The starting design was an 81-residue helical minibinder, modelled against the ribosomal subunit interface protein from Microbulbifer. The structures and the changes in binding described here all came from computation, not experiment.

Target sequence: MIELEINAENYDLTDDLKKHIEEKFGGLDEYLNTLERARIAVSWEGGENEQSRVSTQVWGPGHQFDASDIDWQAITAIDKAHHKLLKQIRREHSREISERNRR

Starting design: MKEYERLLKELKEKGIYDPDLIEKLIFYIHKQVEEIGDPLIEVFEKLNDVDIYDEEYLKNNKDEIYSLFEKAQEIIKKAEQ

The predicted pose of the binder on its target:
């Protein structure tokens, strides 16, 4: 079970959005079992972009992964950032398996 | 393996642009990499590199992506025997 911290800056974090983040990021240790903590930040970027920014971090002993994305819909920004994070996690796990097999 | 076959059939029927289905298929493959190793890793890494939110890319490359999922299926089935 990952320890999950969710923060918002200049953004009204609804219960539905918070639940969506928990569903996406709460089980990241299923992908790499040494992961312990995640931090998700949602912010509104006014001015030129008028978009939601989602920044994600997940870490544990010997690993730290970071990904971010933007979208005018916060749900979509969350999903895209989550996908970027998963790609990194899965690549690292695959690399570790390959190194184990080369012994 | 029945779940993987069901998901892949569903993806082909609904069309390639379904990020949730693609994620489920990749997750299944990823779990099998731990046990199977080398034969599956190359196929897995190619699928893991796909930007599943790029609808145009997915549609333009769907035959290759389906072929990779089918190759993964073949490898996994062989390992289960």
């Amino acid at each position: 079970m990952i320890e999950l911290e969710i923060n918002a800056e200049n953004y009204d974090l609804t219960d539905d959005l918070k639940k969506h983040i928990e569903e996406k990021f709460g089980g990241l240790d299923e992908y790499l079992n040494t992961l312990e903590r995640a931090r998700i930040a949602v912010s509104w970027e006014g001015g030129e972009n008028e978009q939601s920014r989602v920044s994600t971090q997940v870490w544990g002993p010997g690993h730290q992964f970071d990904a971010s994305d933007i979208d005018w819909q916060a749900i979509t920004a969350i999903d895209k950032a989550h996908h970027k994070l998963l790609k990194q996690i899965r690549r690292e796990h695959s690399r570790e398996i390959s190194e184990r097999n080369r012994r | 393996m029945k779940e993987y076959e069901r998901l892949l059939k569903e993806l082909k029927e609904k069309g390639i642009y379904d990020p949730d289905l693609i994620e489920k298929l990749i997750f299944y493959i990823h779990k099998q990499v731990e046990e199977i190793g080398d034969p599956l890793i190359e196929v897995f890494e190619k699928l893991n590199d796909v930007d599943i939110y790029d609808e145009e890319y997915l549609k333009n490359n769907k035959d290759e992506i389906y072929s990779l999922f089918e190759k993964a299926q073949e490898i996994i089935k062989k390992a289960e025997q």

The binder's second and third helices and the following loop lay mainly along the target helix spanning D79 to N101. Binder I26, H30, F44 and N48 gathered around target R90, V33 and I41 met target I97, and the loop sat by target H83. Binder F27 and K31 reached across to Y31 and E30 on another target helix.

## Variant 1: H30F

Binder H30 packed against target Y31, R90 and H93 and hydrogen-bonded to H93. The short version for H30F: better predicted binding. Phenylalanine kept the same neighbours without the hydrogen bond, and binder D49 gained a backbone hydrogen bond to target K87. A larger, nonpolar ring probably suited the space between the target's rings and the arginine's hydrocarbon stem. This became the working design.

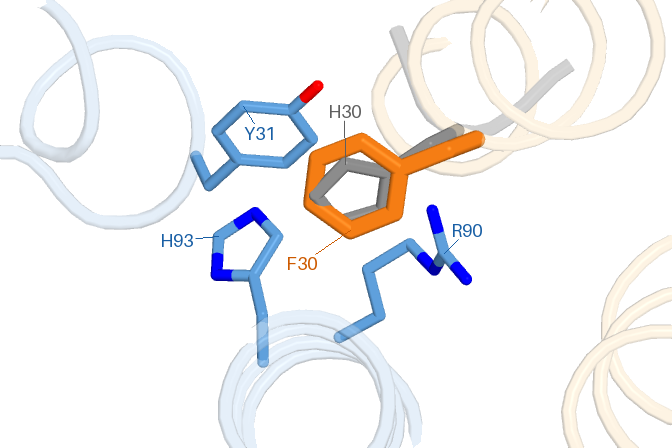
H30F beside target Y31, R90 and H93, with the old side chain gray, the new one orange and target residues blue. Only one of the repeated predictions is pictured each time, with dashes for its possible hydrogen bonds; only those that persist from model to model count as bonds in the text.

## Variant 2: I26L/Y66F

Binder I26 rested on target R90, while Y66, in the fourth helix, had no lasting contact with the target. Together, I26L/Y66F appeared to improve predicted binding. L26 still rested on R90 and F66 stayed out of the interface, so the contacts offered no explanation. Leucine generally favors helices more than isoleucine does, but neither mutation was tested alone. Both were carried forward.

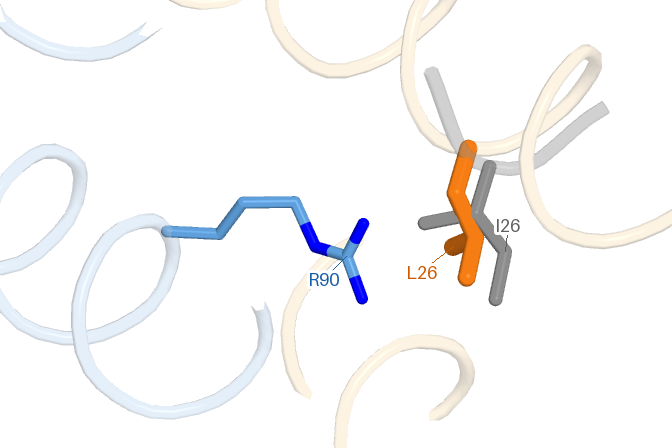
I26L next to target R90.

## Variant 3: Y53H

In the binder's loop, Y53 lay against target D79, K80 and H83. With Y53H, predicted affinity fell. Histidine reached the same residues, but its smaller, more polar ring may have covered them less well. The working design kept Y53.

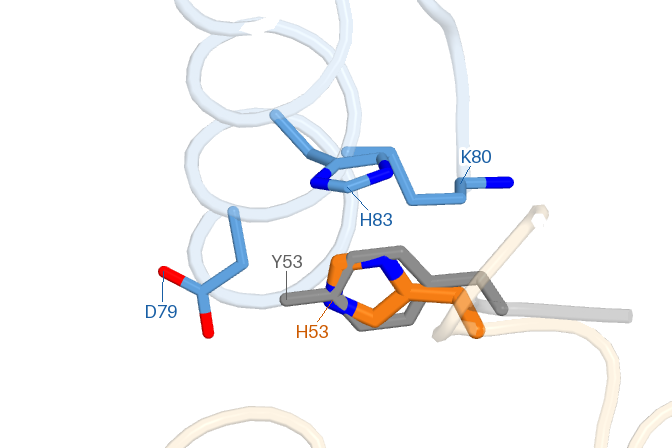
Y53H with target D79, K80 and H83.

## Variant 4: E34Y

Binder E34 hydrogen-bonded to target H93 and packed against H93 and I97. The short version for E34Y: much worse predicted binding. Tyrosine packed on target I97 and R100 and hydrogen-bonded to R100, but left H93. Binder I41 gained contact with target S94, while binder K31 lost its hydrogen bond to the backbone of target E30. Perhaps the bulky ring shifted the helix, or the negative charge was missed near R100. E34 stayed.

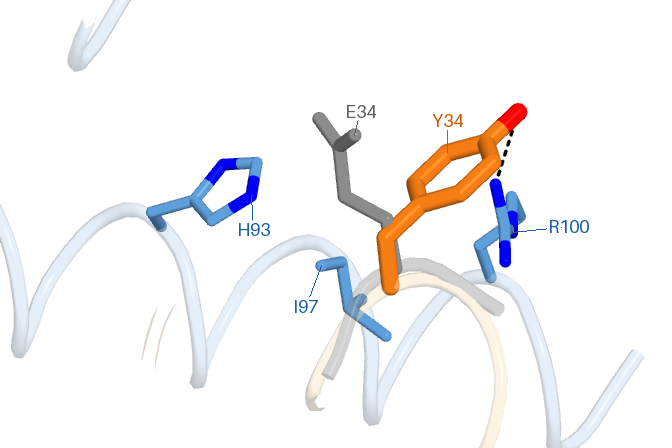
E34Y with target H93, I97 and R100.

## Variant 5: F27L

Binder F27 leaned on target Y31. In the model, F27L appeared to impair binding severely. Leucine still touched Y31, but binder K31 lost its bond to target E30, and binder V33 came away from target I97. Being hydrophobic was evidently not enough, and the broad ring may have helped seat the whole helix. F27 was retained.

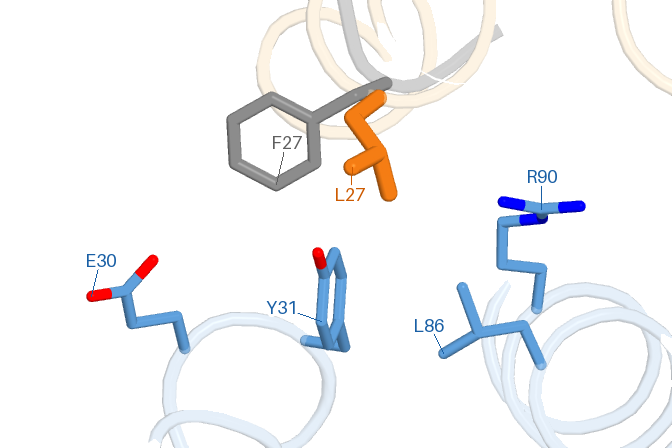
F27L with target E30, Y31, L86 and R90.

## Variant 6: F30A

Binder F30 sat among target Y31, R90 and H93. When F30A was introduced, computed affinity dropped sharply. Alanine held none of those contacts, and binder E34 lost its packing on target I97. Removing the ring probably left a hollow in the middle of the interface, so F30 remained.

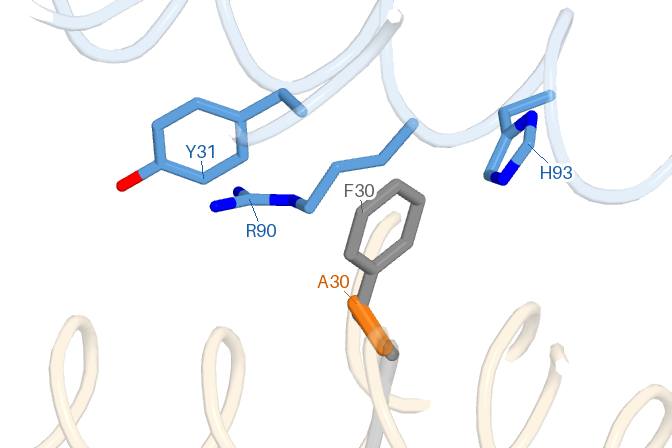
F30A with target Y31, R90 and H93.

## Variant 7: E45K

Binder E45 made a hydrogen bond to target S94. The short version for E45K: no real change expected. Lysine found no stable partner, which suggested that both the hydrogen bond and the negative charge were dispensable. The mutation was not adopted.

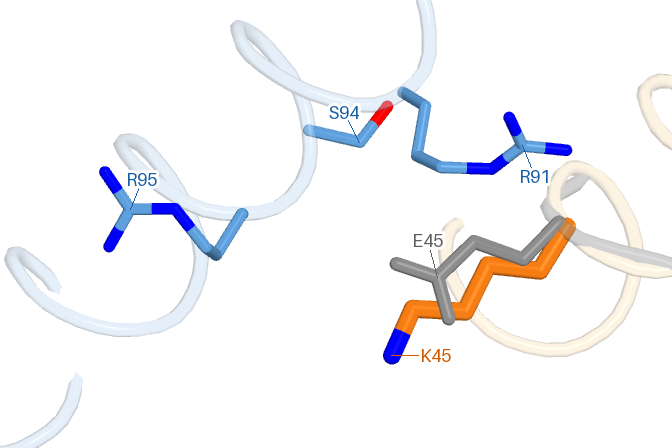
E45K near target R91, S94 and R95.

## Variant 8: I41S

Binder I41 packed against target I97 and S98. I41S appeared to weaken predicted binding greatly. Serine only grazed target S94 and S98, and binder V33 also lost contact with I97. A small polar side chain presumably could not bury that hydrophobic target residue. The working design kept I41.

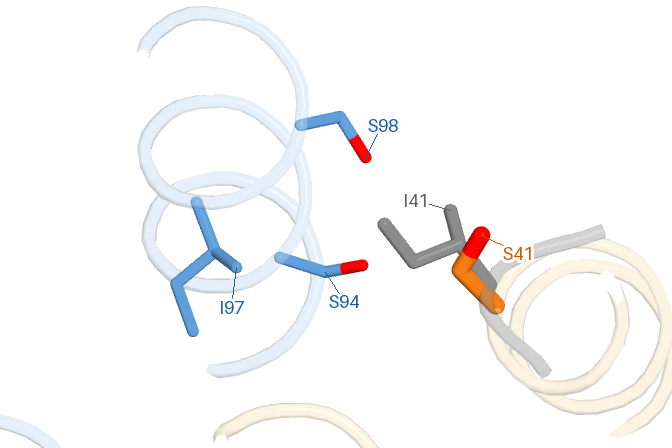
I41S with target S94, I97 and S98.

## Variant 9: E23A/F44Y

Binder E23 hydrogen-bonded to target H83, and binder F44 packed against target R90 and S94. With E23A/F44Y, modelled affinity fell steeply. A23 made no lasting contact, and Y44 kept only R90. Binder E45 settled against target S94, but binder K31 lost its bond to target E30, and binder V33 and E34 left target I97. The missing glutamate, crowding by the new hydroxyl, or both could have been responsible. Neither mutation was kept.

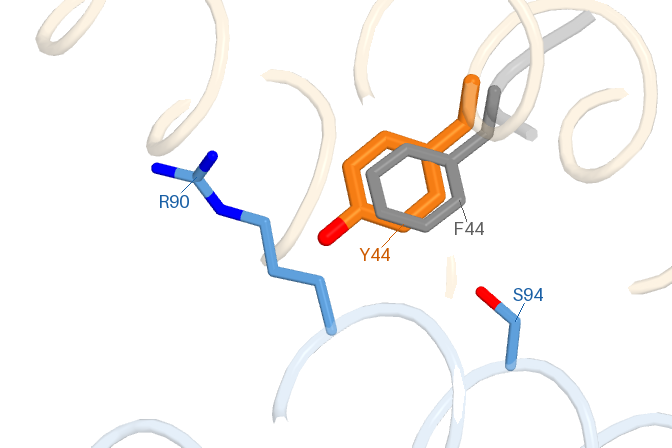
F44Y with target R90 and S94.

## Variant 10: F44L

Binder F44 again started against target R90 and S94. The short version for F44L: binding was predicted to improve. Leucine touched only R90, but binder D38 gained a hydrogen bond to target S98 and binder I41 packed on target S94. Hydrogen bonds from binder E45 to target S94 and binder D49 to target K87 disappeared. A smaller side chain may have let the third helix settle more comfortably. F44L joined the working design.

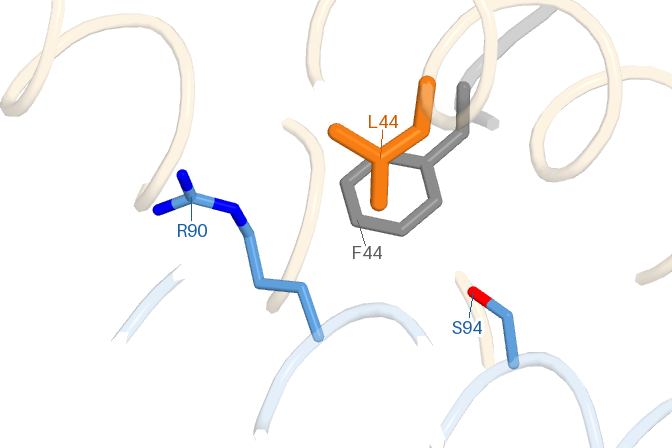
F44L with target R90 and S94.

## Variant 11: L44Q

Binder L44 rested on target R90. L44Q appeared to have little effect on predicted binding. Glutamine kept that contact and hydrogen-bonded to target S94, while binder E34 regained a hydrogen bond to target H93. Since leucine and glutamine fared alike, size probably mattered more here than polarity. L44 stayed.

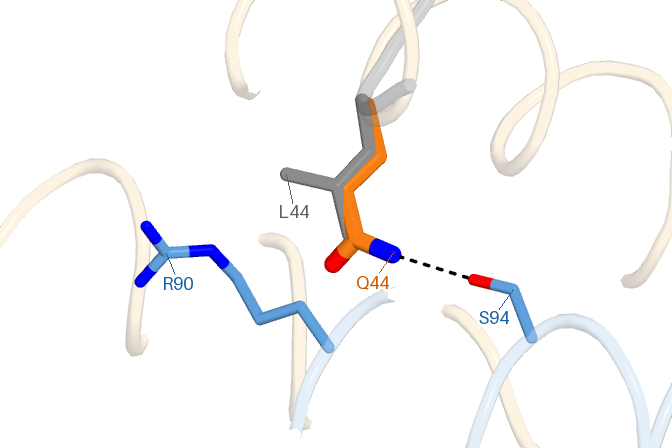
L44Q with target R90 and S94.

## Variant 12: D20W/F27D

Binder D20 formed a salt bridge with target K24, and binder F27 now touched both target E30 and Y31. The pair D20W/F27D lowered predicted affinity. W20 found no stable partner, while D27 packed on and hydrogen-bonded to Y31 but lost E30. Binder E23 gained packing on target H83, and binder L44 left target R90. Losing the ring at 27 was a plausible cause, as with F27L, though the two mutations were not separated. Both were dropped.

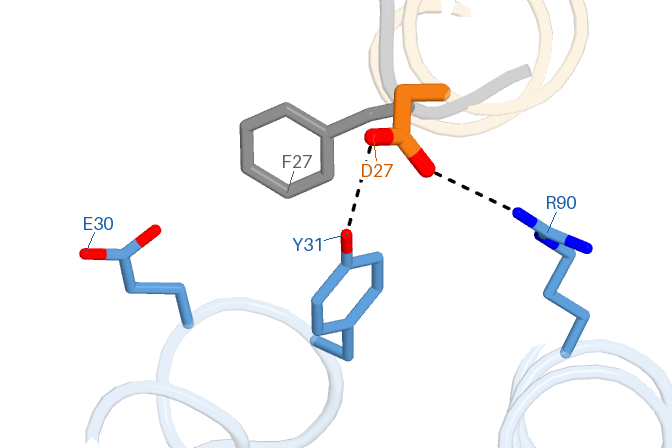
F27D with target E30, Y31 and R90.

## Variant 13: E45I

By this point, binder E45 only brushed target S94. The short version for E45I: modelled binding stayed about the same. Isoleucine packed against target R91, while binder L44 lost contact with target R90. As with lysine, the side chain at 45 seemed to matter little. The working design was unchanged.

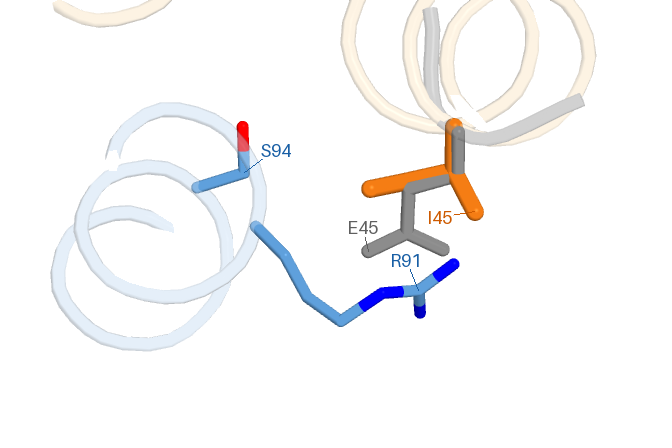
E45I with target R91 and S94.

## Variant 14: F30A/E34M

Binder F30 packed on target Y31, R90 and H93, while binder E34 touched target I97 and formed a salt bridge with R100. F30A/E34M appeared to reduce computed binding drastically. A30 reached only R90, and M34 kept I97 without the salt bridge. Binder E23 and Y53 gained contacts with target H83 and D79 respectively, and binder L44 left R90. F30A alone had already caused a large predicted loss, so the effect of E34M remained unclear. Neither was carried forward.

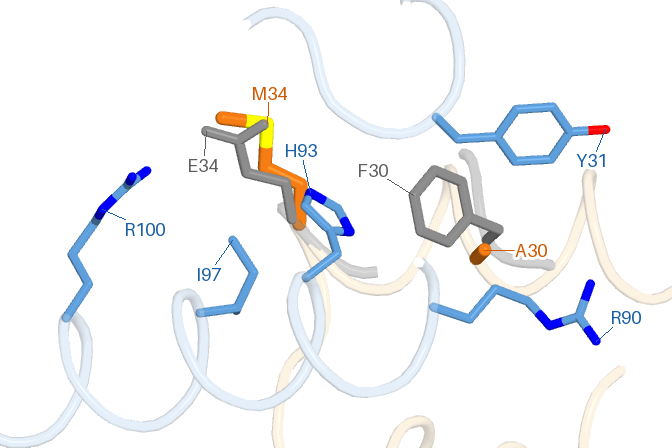
F30A/E34M with target Y31, R90, H93, I97 and R100.

## Variant 15: E45Q/I52L

Binder E45 was just within reach of target S94, and binder I52 packed on target H83. With E45Q/I52L, predicted affinity held steady. Q45 still only skimmed S94, and L52 kept the H83 packing while adding a backbone hydrogen bond to it. Binder L44 again left target R90. Both swaps roughly preserved size, which may explain the tolerance. Neither was adopted.

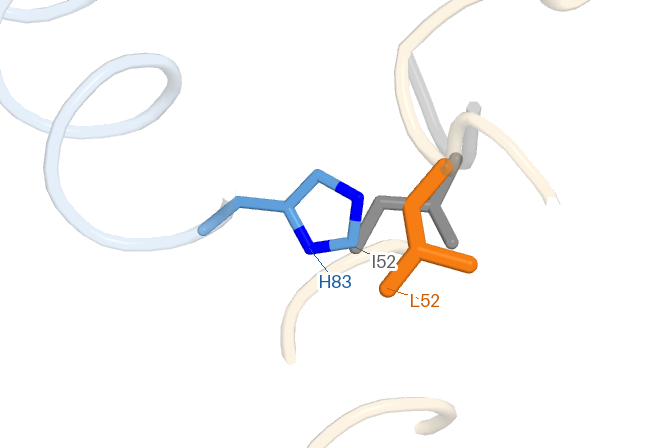
I52L next to target H83.

## Variant 16: D20L

Binder D20 paired with target K24 in a salt bridge. The short version for D20L: no appreciable change predicted. Leucine made no lasting contact, and binder L44 lost its packing on target R90. The salt bridge probably contributed little, as is common for exposed ones. D20 stayed.

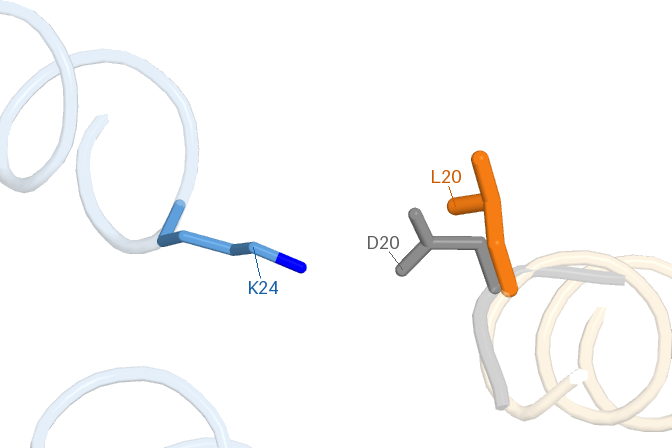
D20L near target K24.

## The final design

The best design overall was variant 10, carrying I26L/H30F/F44L/Y66F. It was predicted to bind far better than the start, and its interface was modelled with confidence.

Final design: MKEYERLLKELKEKGIYDPDLIEKLLFYIFKQVEEIGDPLIEVLEKLNDVDIYDEEYLKNNKDEIFSLFEKAQEIIKKAEQ

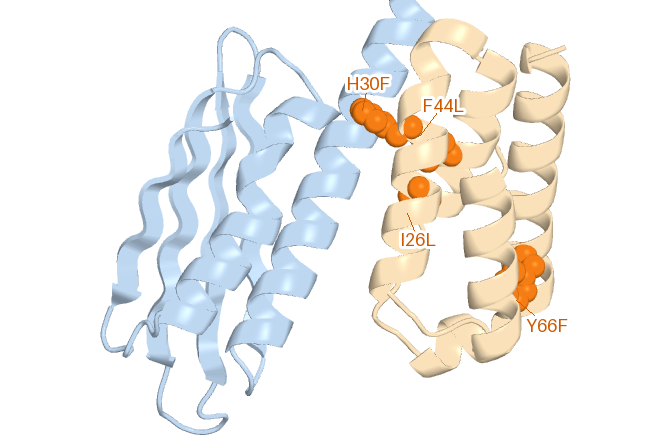
The final complex, with the target pale blue, the binder pale orange and side chains that differ from the start as orange spheres.

## What this target wants

The predictions favored a hydrophobic centre on the binder: phenylalanine at 30 among target Y31, R90 and H93, phenylalanine at 27 against target Y31, and isoleucine at 41 covering target I97. Beside target R90, they favored a medium-sized residue at binder position 44, with leucine and glutamine comparable. Leucine at 26 also fitted there, although its benefit was never separated from Y66F.

Toward the ends of the interface, the models preferred glutamate to tyrosine at binder position 34, near target H93 and R100, and tyrosine to histidine at 53, against target D79, K80 and H83. Binder positions 20 and 45 looked permissive, and 52 accepted leucine alongside E45Q. Binder N48, D49 and V50 made polar contacts, but their importance went untested.

The predictions argued against shrinking binder residues 27, 30 or 41, and against the combination E23A/F44Y. They also gave little reason to chase individual hydrogen bonds, since new ones often brought no gain and two of the improvements gave some up.